Antibody Fv variants against a DUF6950 domain-containing protein

The target is a DUF6950 domain-containing protein from Alphaproteobacteria.

Target sequence: MTLSKGPALAAWLDRAVDTPRAWGRHDCTLWPADWVVACGHDDPAVDWRGRYRTALGAARLAGRAGGLQALWQGGAEAAGLSTVARPRVGDVGLLPMATRWVGPRLSGLVGAICIGGGEWAVVTQDGLWLGRASPVQAWRTAWRTR

Starting Fv: VH: QVQLQESGPGLVKPSETLSLTCTVSGFSFSSSPVHWVRQAPGKGLEWLGVILNERNIGYNTPFTSRLTISVDTSKNQFSLKLSSVTAADTAVYYCARFLFSGLAHWGQGTLVTVSS VL: EIVLTQSPDFQSVTPKEKVTITCRASQSIDYLFHWYQQKPDQSPKLLIKHISELQSGIPSRFSGSGSGTDFTLTINSLEAEDAATYYCQQANYSPSTFGQGTKLEIK

All structures and effects described here are computed predictions and have not been measured.

The first variant carries H:Leu52Asp (H: and L: mark the binder's heavy and light chains, each numbered sequentially; target residues have no prefix). In the starting design, the initial reference, this CDR-H2 leucine rests against Leu130. The mutation is expected to weaken the complex and is dropped. No reliable bound arrangement emerges, probably because a charged carboxylate is a poor partner for a hydrophobic side chain.

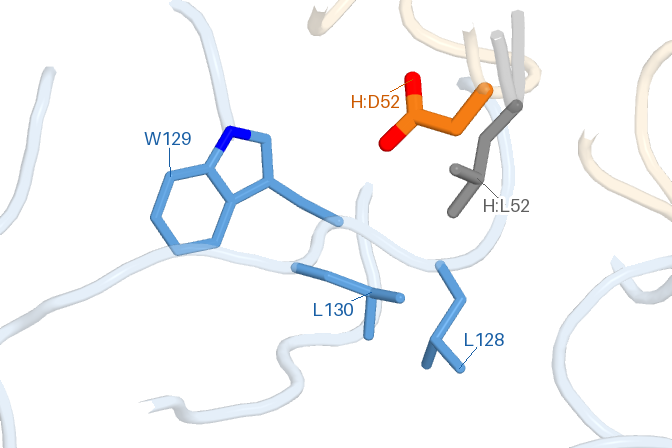
H:Leu52Asp laid onto the earlier design's pose near Leu128, Trp129 and Leu130, with the old side chain gray, the new one orange and target residues blue. Each close-up shows one of several predicted models, with close polar atoms joined by dashes; a bond that most other predictions lack is treated as absent in the text.

The next variant combines H:Pro33Leu, H:Leu99Arg and L:Tyr93Phe. H:Pro33 in CDR-H1 lies against Val17, H:Leu99 in CDR-H3 grazes Asp14 and Leu130, and L:Tyr93 in CDR-L3 sits on Gly117. With these mutations, the binder is expected to bind more tightly, and it becomes the reference. H:Leu33 only brushes Val17, H:Arg99 just reaches Asp14, and L:Phe93 stays on Gly117. Arginine may suit the acidic surface around Asp14 and Asp18, but the contacts do not explain the gain.

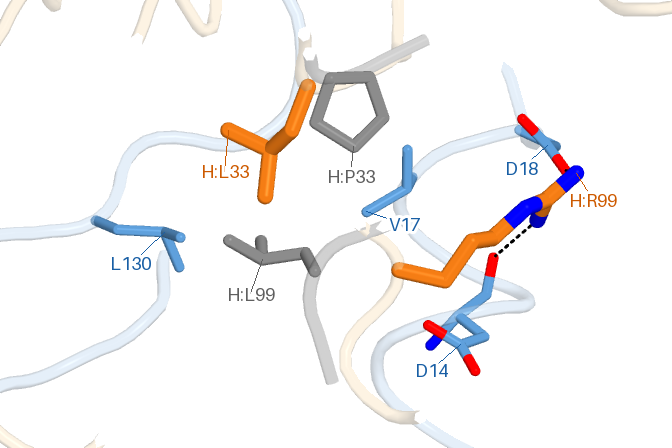
H:Leu99Arg and H:Pro33Leu with target residues Asp14, Val17, Asp18 and Leu130.

H:Ser32Arg, H:Phe100Leu and L:Phe93Asn come together. H:Ser32 lightly touches Val17 and Asp18, and L:Phe93 rests on Gly117. H:Phe100 in CDR-H3 nestles among Ala10, Leu13, Asp14 and Leu130, its backbone hydrogen-bonded to Asp14. Put simply, the mutations are predicted to make the binder stick far less tightly, so the reference stands. The variant cannot be placed on the target with confidence. Leucine may underfill the aromatic ring's site, though either other change could also be responsible.

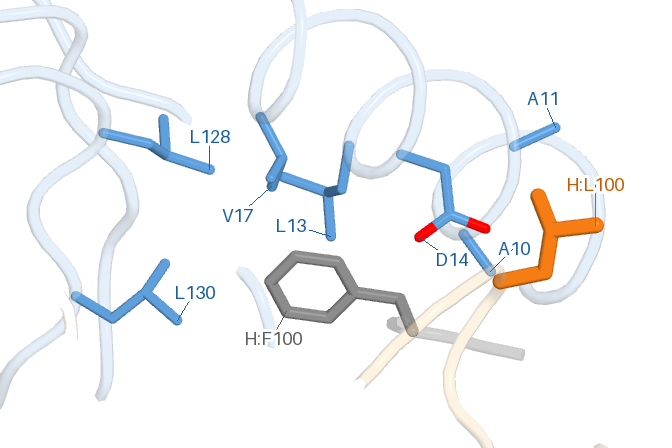
H:Phe100Leu laid onto the earlier design's pose among target residues Ala10, Leu13, Asp14, Val17 and Leu130.

H:Arg99Lys and H:Ser101Phe alter two CDR-H3 residues facing Asp14: the arginine grazes it and the serine hydrogen-bonds to it. Assuming the binder acquires both, the modelled complex is far less stable, and neither is kept. Again there is no dependable bound structure. Phenylalanine lacks serine's hydroxyl and is much bulkier, a plausible problem beside an aspartate, but its effect is not separated from the lysine's.

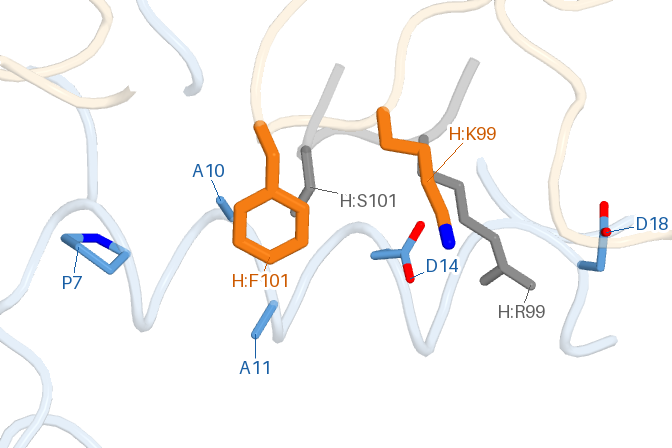
H:Ser101Phe and H:Arg99Lys with target residues Pro7, Ala10, Ala11, Asp14 and Asp18.

L:Asn92Leu replaces a CDR-L3 asparagine that makes only glancing contact with Gly117 and Glu119. This variant is predicted to associate far more readily than the reference and takes its place. The leucine settles against Gly116, and H:Arg99 gains a salt bridge with Asp14. Glycines leave their backbone exposed, so the likely benefit is a nonpolar side chain lying closely against that surface, with less cost in shedding water than an amide pays.

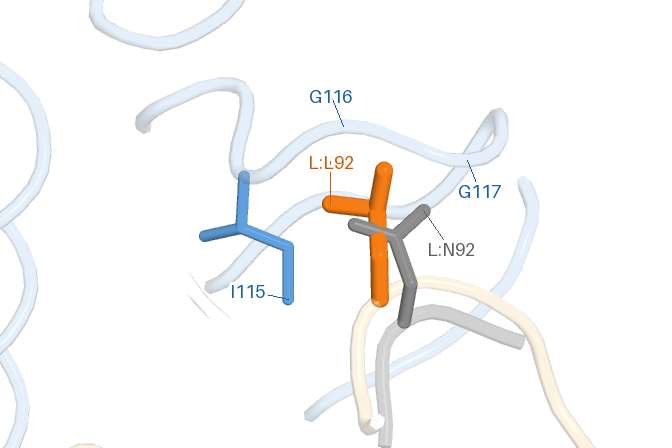
L:Asn92Leu with target residues Ile115, Gly116 and Gly117.

H:Asn56Gln lengthens a CDR-H2 residue that leans on Trp129 and hydrogen-bonds to the Leu130 backbone. The mutation is expected to leave the complex about as strong as before, and the reference is unchanged. Glutamine preserves both contacts and also reaches Trp101. Meanwhile, H:Arg99 trades its salt bridges with Asp14 and Asp18 for one with Glu119. Either amide apparently does the job at this position.

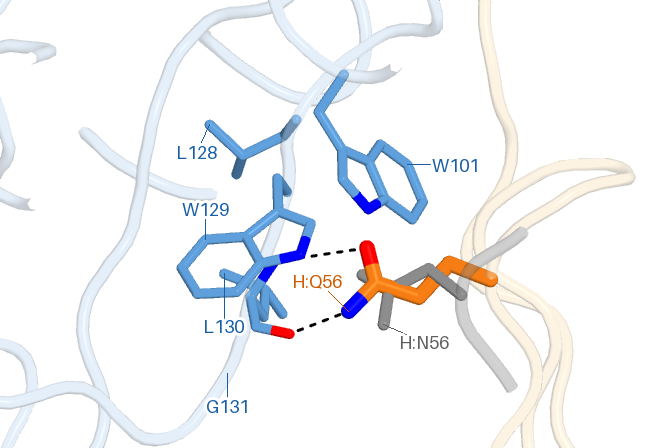
H:Asn56Gln with target residues Trp101, Trp129 and Leu130.

H:Arg55Gly is paired with L:Leu92Val. H:Arg55 in CDR-H2 forms a salt bridge with Asp126, although it also lies near the like-charged Arg100, and L:Leu92 rests on Gly116. With this pair, the binder is expected to bind far less tightly, and both are dropped. Glycine makes no lasting contact, and valine only skims Gly116 and Gly117. H:Arg99 loses its bridge to Asp14, while H:Phe100 picks up Ile115. The missing charge pair and valine's shorter reach may both contribute.

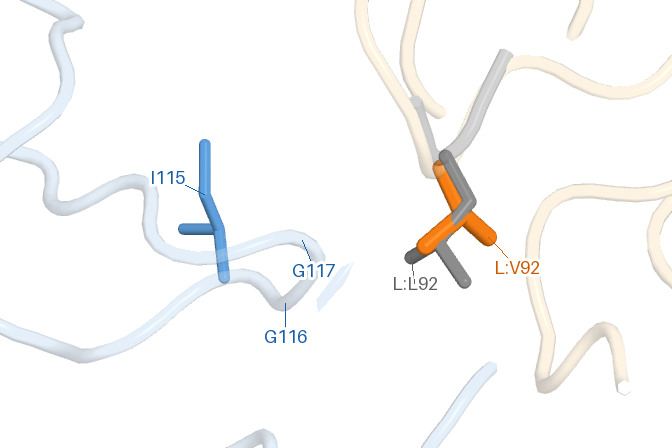
L:Leu92Val with target residues Ile115, Gly116 and Gly117.

H:Leu33Pro restores the starting proline, alongside L:Pro95Gln in CDR-L3. In the reference, H:Leu33 lies against Val17 and L:Pro95 has no consistent target contact. Put simply, the pair is predicted to make the binder stick more tightly, and this variant becomes the reference. Proline keeps the Val17 contact, and glutamine just reaches Glu119. New packing appears between H:Phe100 and Ile115, L:Asp30 and Val89, and L:Leu92 and Gly117. Salt bridges from H:Arg97 to Asp18 and H:Arg99 to Asp14 disappear, as does the contact of L:Tyr31 with Leu9. Because proline restricts the backbone, the gain may reflect reseated loops, with neither mutation's share known.

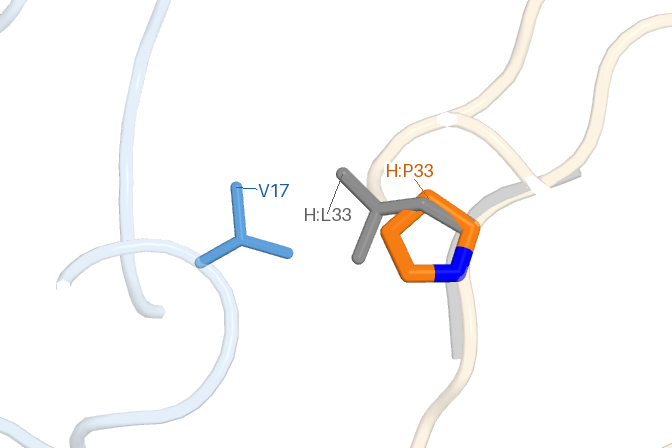
H:Leu33Pro with target residue Val17.

Another variant combines H:Arg99Asn, L:Tyr31His and L:Ser94Arg. H:Arg99 contacts Asp14 and pairs with Asp18. L:Tyr31 in CDR-L1 spans Gly6, Ala10 and Val89 and hydrogen-bonds to the Ile115 backbone, while L:Ser94 bonds to Glu119 through both backbone and side chain. With all three acquired, the computed complex is far less stable, so the reference stays. Asparagine merely grazes Asp14, and histidine engages only Gly6. L:Arg94 keeps the backbone bond to Glu119 and adds one to the Leu130 backbone, but forms no salt bridge. Several CDR-H3 contacts also vanish. Losing tyrosine's reach and the Asp18 pairing are both plausible causes.

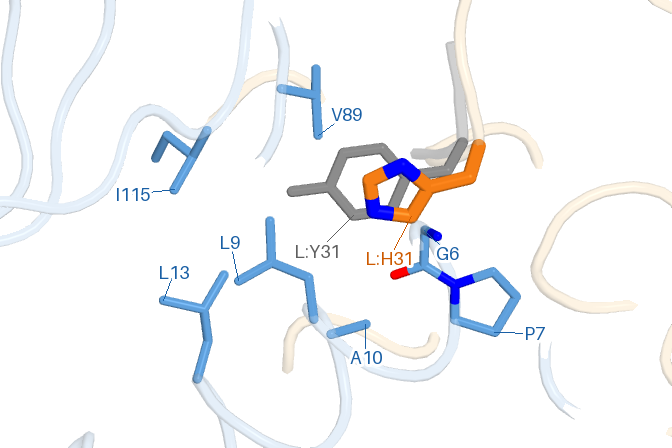
L:Tyr31His with target residues Gly6, Ala10, Val89 and Ile115.

H:Asn56Val, L:Tyr31Gln and L:His50Ser follow. H:Asn56 holds Trp129 and the Leu130 backbone, L:Tyr31 has the contacts just described, and L:His50 in CDR-L2 covers Pro7 and Ala10. The set is expected to weaken the complex greatly and is discarded. Valine finds no stable partner, glutamine retains only Val89, and serine only Pro7. H:Arg55 loses its bridge to Asp126, though H:Arg97 gains one to Asp18. The two light-chain rings probably cover the target's helix better than their replacements, but the valine may share the blame.

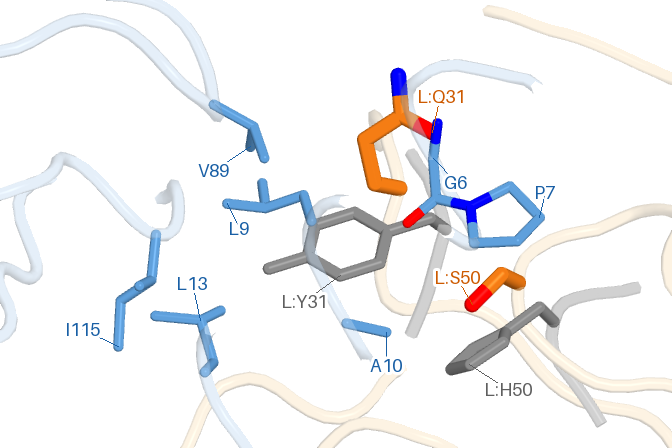
L:Tyr31Gln and L:His50Ser with target residues Gly6, Pro7, Ala10, Val89 and Ile115.

L:Tyr31Ser, L:Leu92Tyr and L:Phe93Asn change that same tyrosine and two CDR-L3 residues. L:Leu92 now lies against Gly117 and Glu119, and L:Phe93 touches Leu130 while its backbone bonds to Glu119. With these mutations, the binder is expected to bind far less tightly, and none is carried forward. Serine contacts only Gly6, and the other two residues brush the surface around Ile115 and Gly116. H:Phe100 also loses its packing against Asp14 and Val17. This suggests that a poorly seated light chain unsettles the heavy chain too.

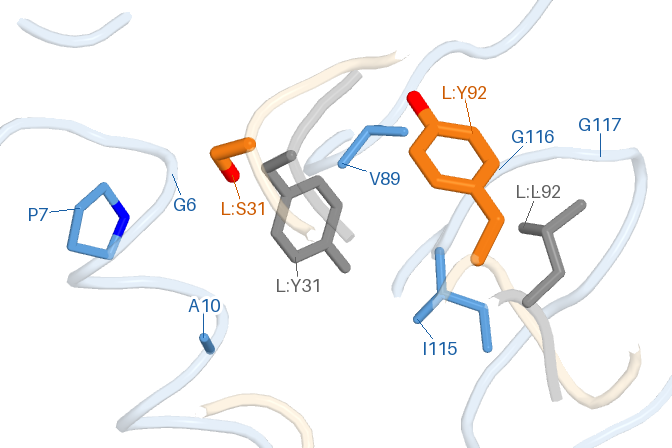
L:Tyr31Ser and L:Leu92Tyr with target residues Gly6, Ala10, Val89, Ile115, Gly116 and Gly117.

H:Arg99Leu and L:Phe93Tyr return two positions to their starting residues. The arginine contacts Asp14 and pairs with Asp18, and the phenylalanine engages Glu119 and Leu130. Put simply, reverting them is predicted to make the binder stick less tightly, so the reference holds. Tyrosine keeps both contacts, whereas leucine touches Asp14 but cannot form the salt bridge. H:Phe98 also leaves Leu130. Lost charge complementarity is a likely reason, although the two mutations are not tested separately.

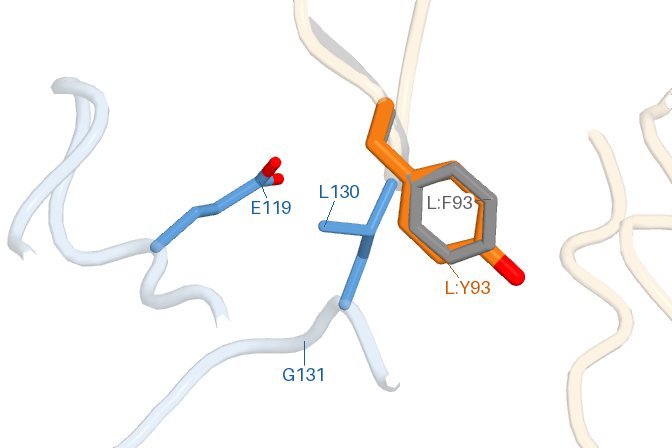
L:Phe93Tyr with target residues Glu119, Leu130 and Gly131.

H:Arg97Lys, H:Phe98Ile and H:Phe100Lys all fall in CDR-H3. H:Arg97 grazes Asp18, H:Phe98 rests on Val17 and Leu130, and H:Phe100 contacts Ala10, Leu13, Asp14, Val17, Ile115 and Leu130. Assuming the binder acquires all three, the predicted complex is far less stable, and they are dropped. H:Lys97 and H:Ile98 make no persistent contact, and H:Lys100 retains only Ala10. H:Arg99 loses Asp18, and both L:Tyr31 and L:His50 lose Ala10. Removing two rings and bringing a charge to a largely hydrophobic patch probably disrupts the core of the interface.

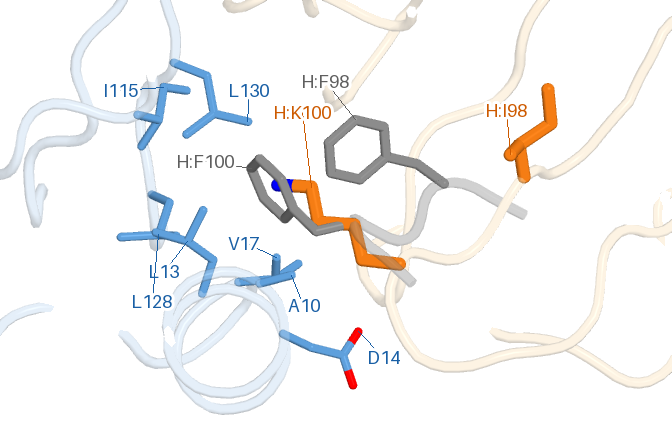
H:Phe100Lys and H:Phe98Ile with target residues Ala10, Leu13, Asp14, Val17, Ile115 and Leu130.

H:Phe100Tyr adds a hydroxyl to the ring occupying that same patch. The variant is predicted to associate about as readily as the reference, which is retained. Tyrosine keeps Ala10, Leu13, Ile115, Leu130 and the backbone hydrogen bond to Asp14, but no longer packs against Asp14 or Val17. The aromatic ring seems to be what matters, with the hydroxyl simply tolerated.

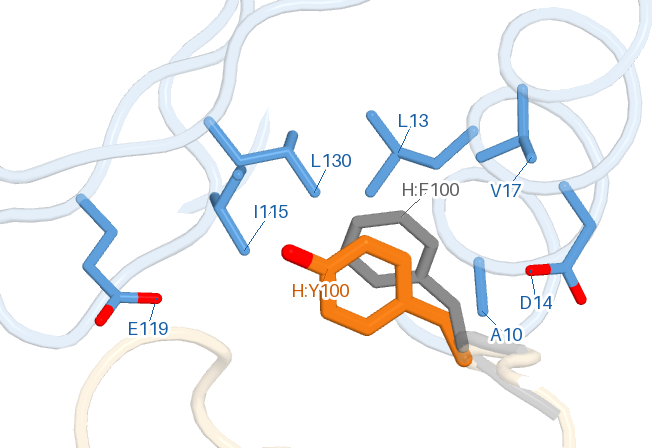
H:Phe100Tyr with target residues Ala10, Leu13, Asp14, Val17, Ile115 and Leu130.

The best design overall differs from the start by H:Leu99Arg, L:Asn92Leu, L:Tyr93Phe and L:Pro95Gln. It is predicted to bind far more tightly than the start, with a confidently modelled interface.

Final Fv: VH: QVQLQESGPGLVKPSETLSLTCTVSGFSFSSSPVHWVRQAPGKGLEWLGVILNERNIGYNTPFTSRLTISVDTSKNQFSLKLSSVTAADTAVYYCARFRFSGLAHWGQGTLVTVSS VL: EIVLTQSPDFQSVTPKEKVTITCRASQSIDYLFHWYQQKPDQSPKLLIKHISELQSGIPSRFSGSGSGTDFTLTINSLEAEDAATYYCQQALFSQSTFGQGTKLEIK

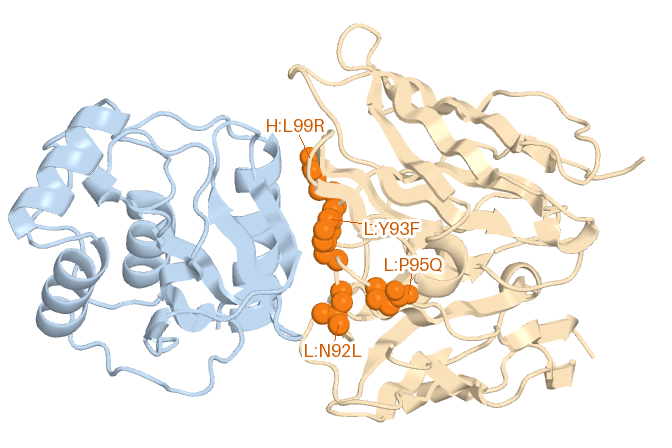
The whole final complex, with the target pale blue, the binder pale orange and side chains that differ from the start as orange spheres.

The predictions favor an aromatic ring, phenylalanine or tyrosine, at H:100, where the target's helix residues Ala10 and Leu13 meet Ile115 and Leu130. Nonpolar H:Leu52 and H:Phe98 add to the packing around Leu130. They also favor leucine at L:92 against Gly116 and Gly117, the only gain traced to a single mutation. Around this core, evidence from combined mutations supports arginines at H:99 and H:55 facing Asp18 and Asp126, small hydrogen-bonding serines at H:101 and L:94 facing Asp14 and Glu119, and the rings of L:Tyr31 and L:His50 over the start of the helix. Either amide serves at H:56. The predictions disfavor aspartate at H:52 and, with less certainty about individual causes, lysine or leucine at H:100, bulk at H:101, smaller residues at L:31, and valine or tyrosine at L:92.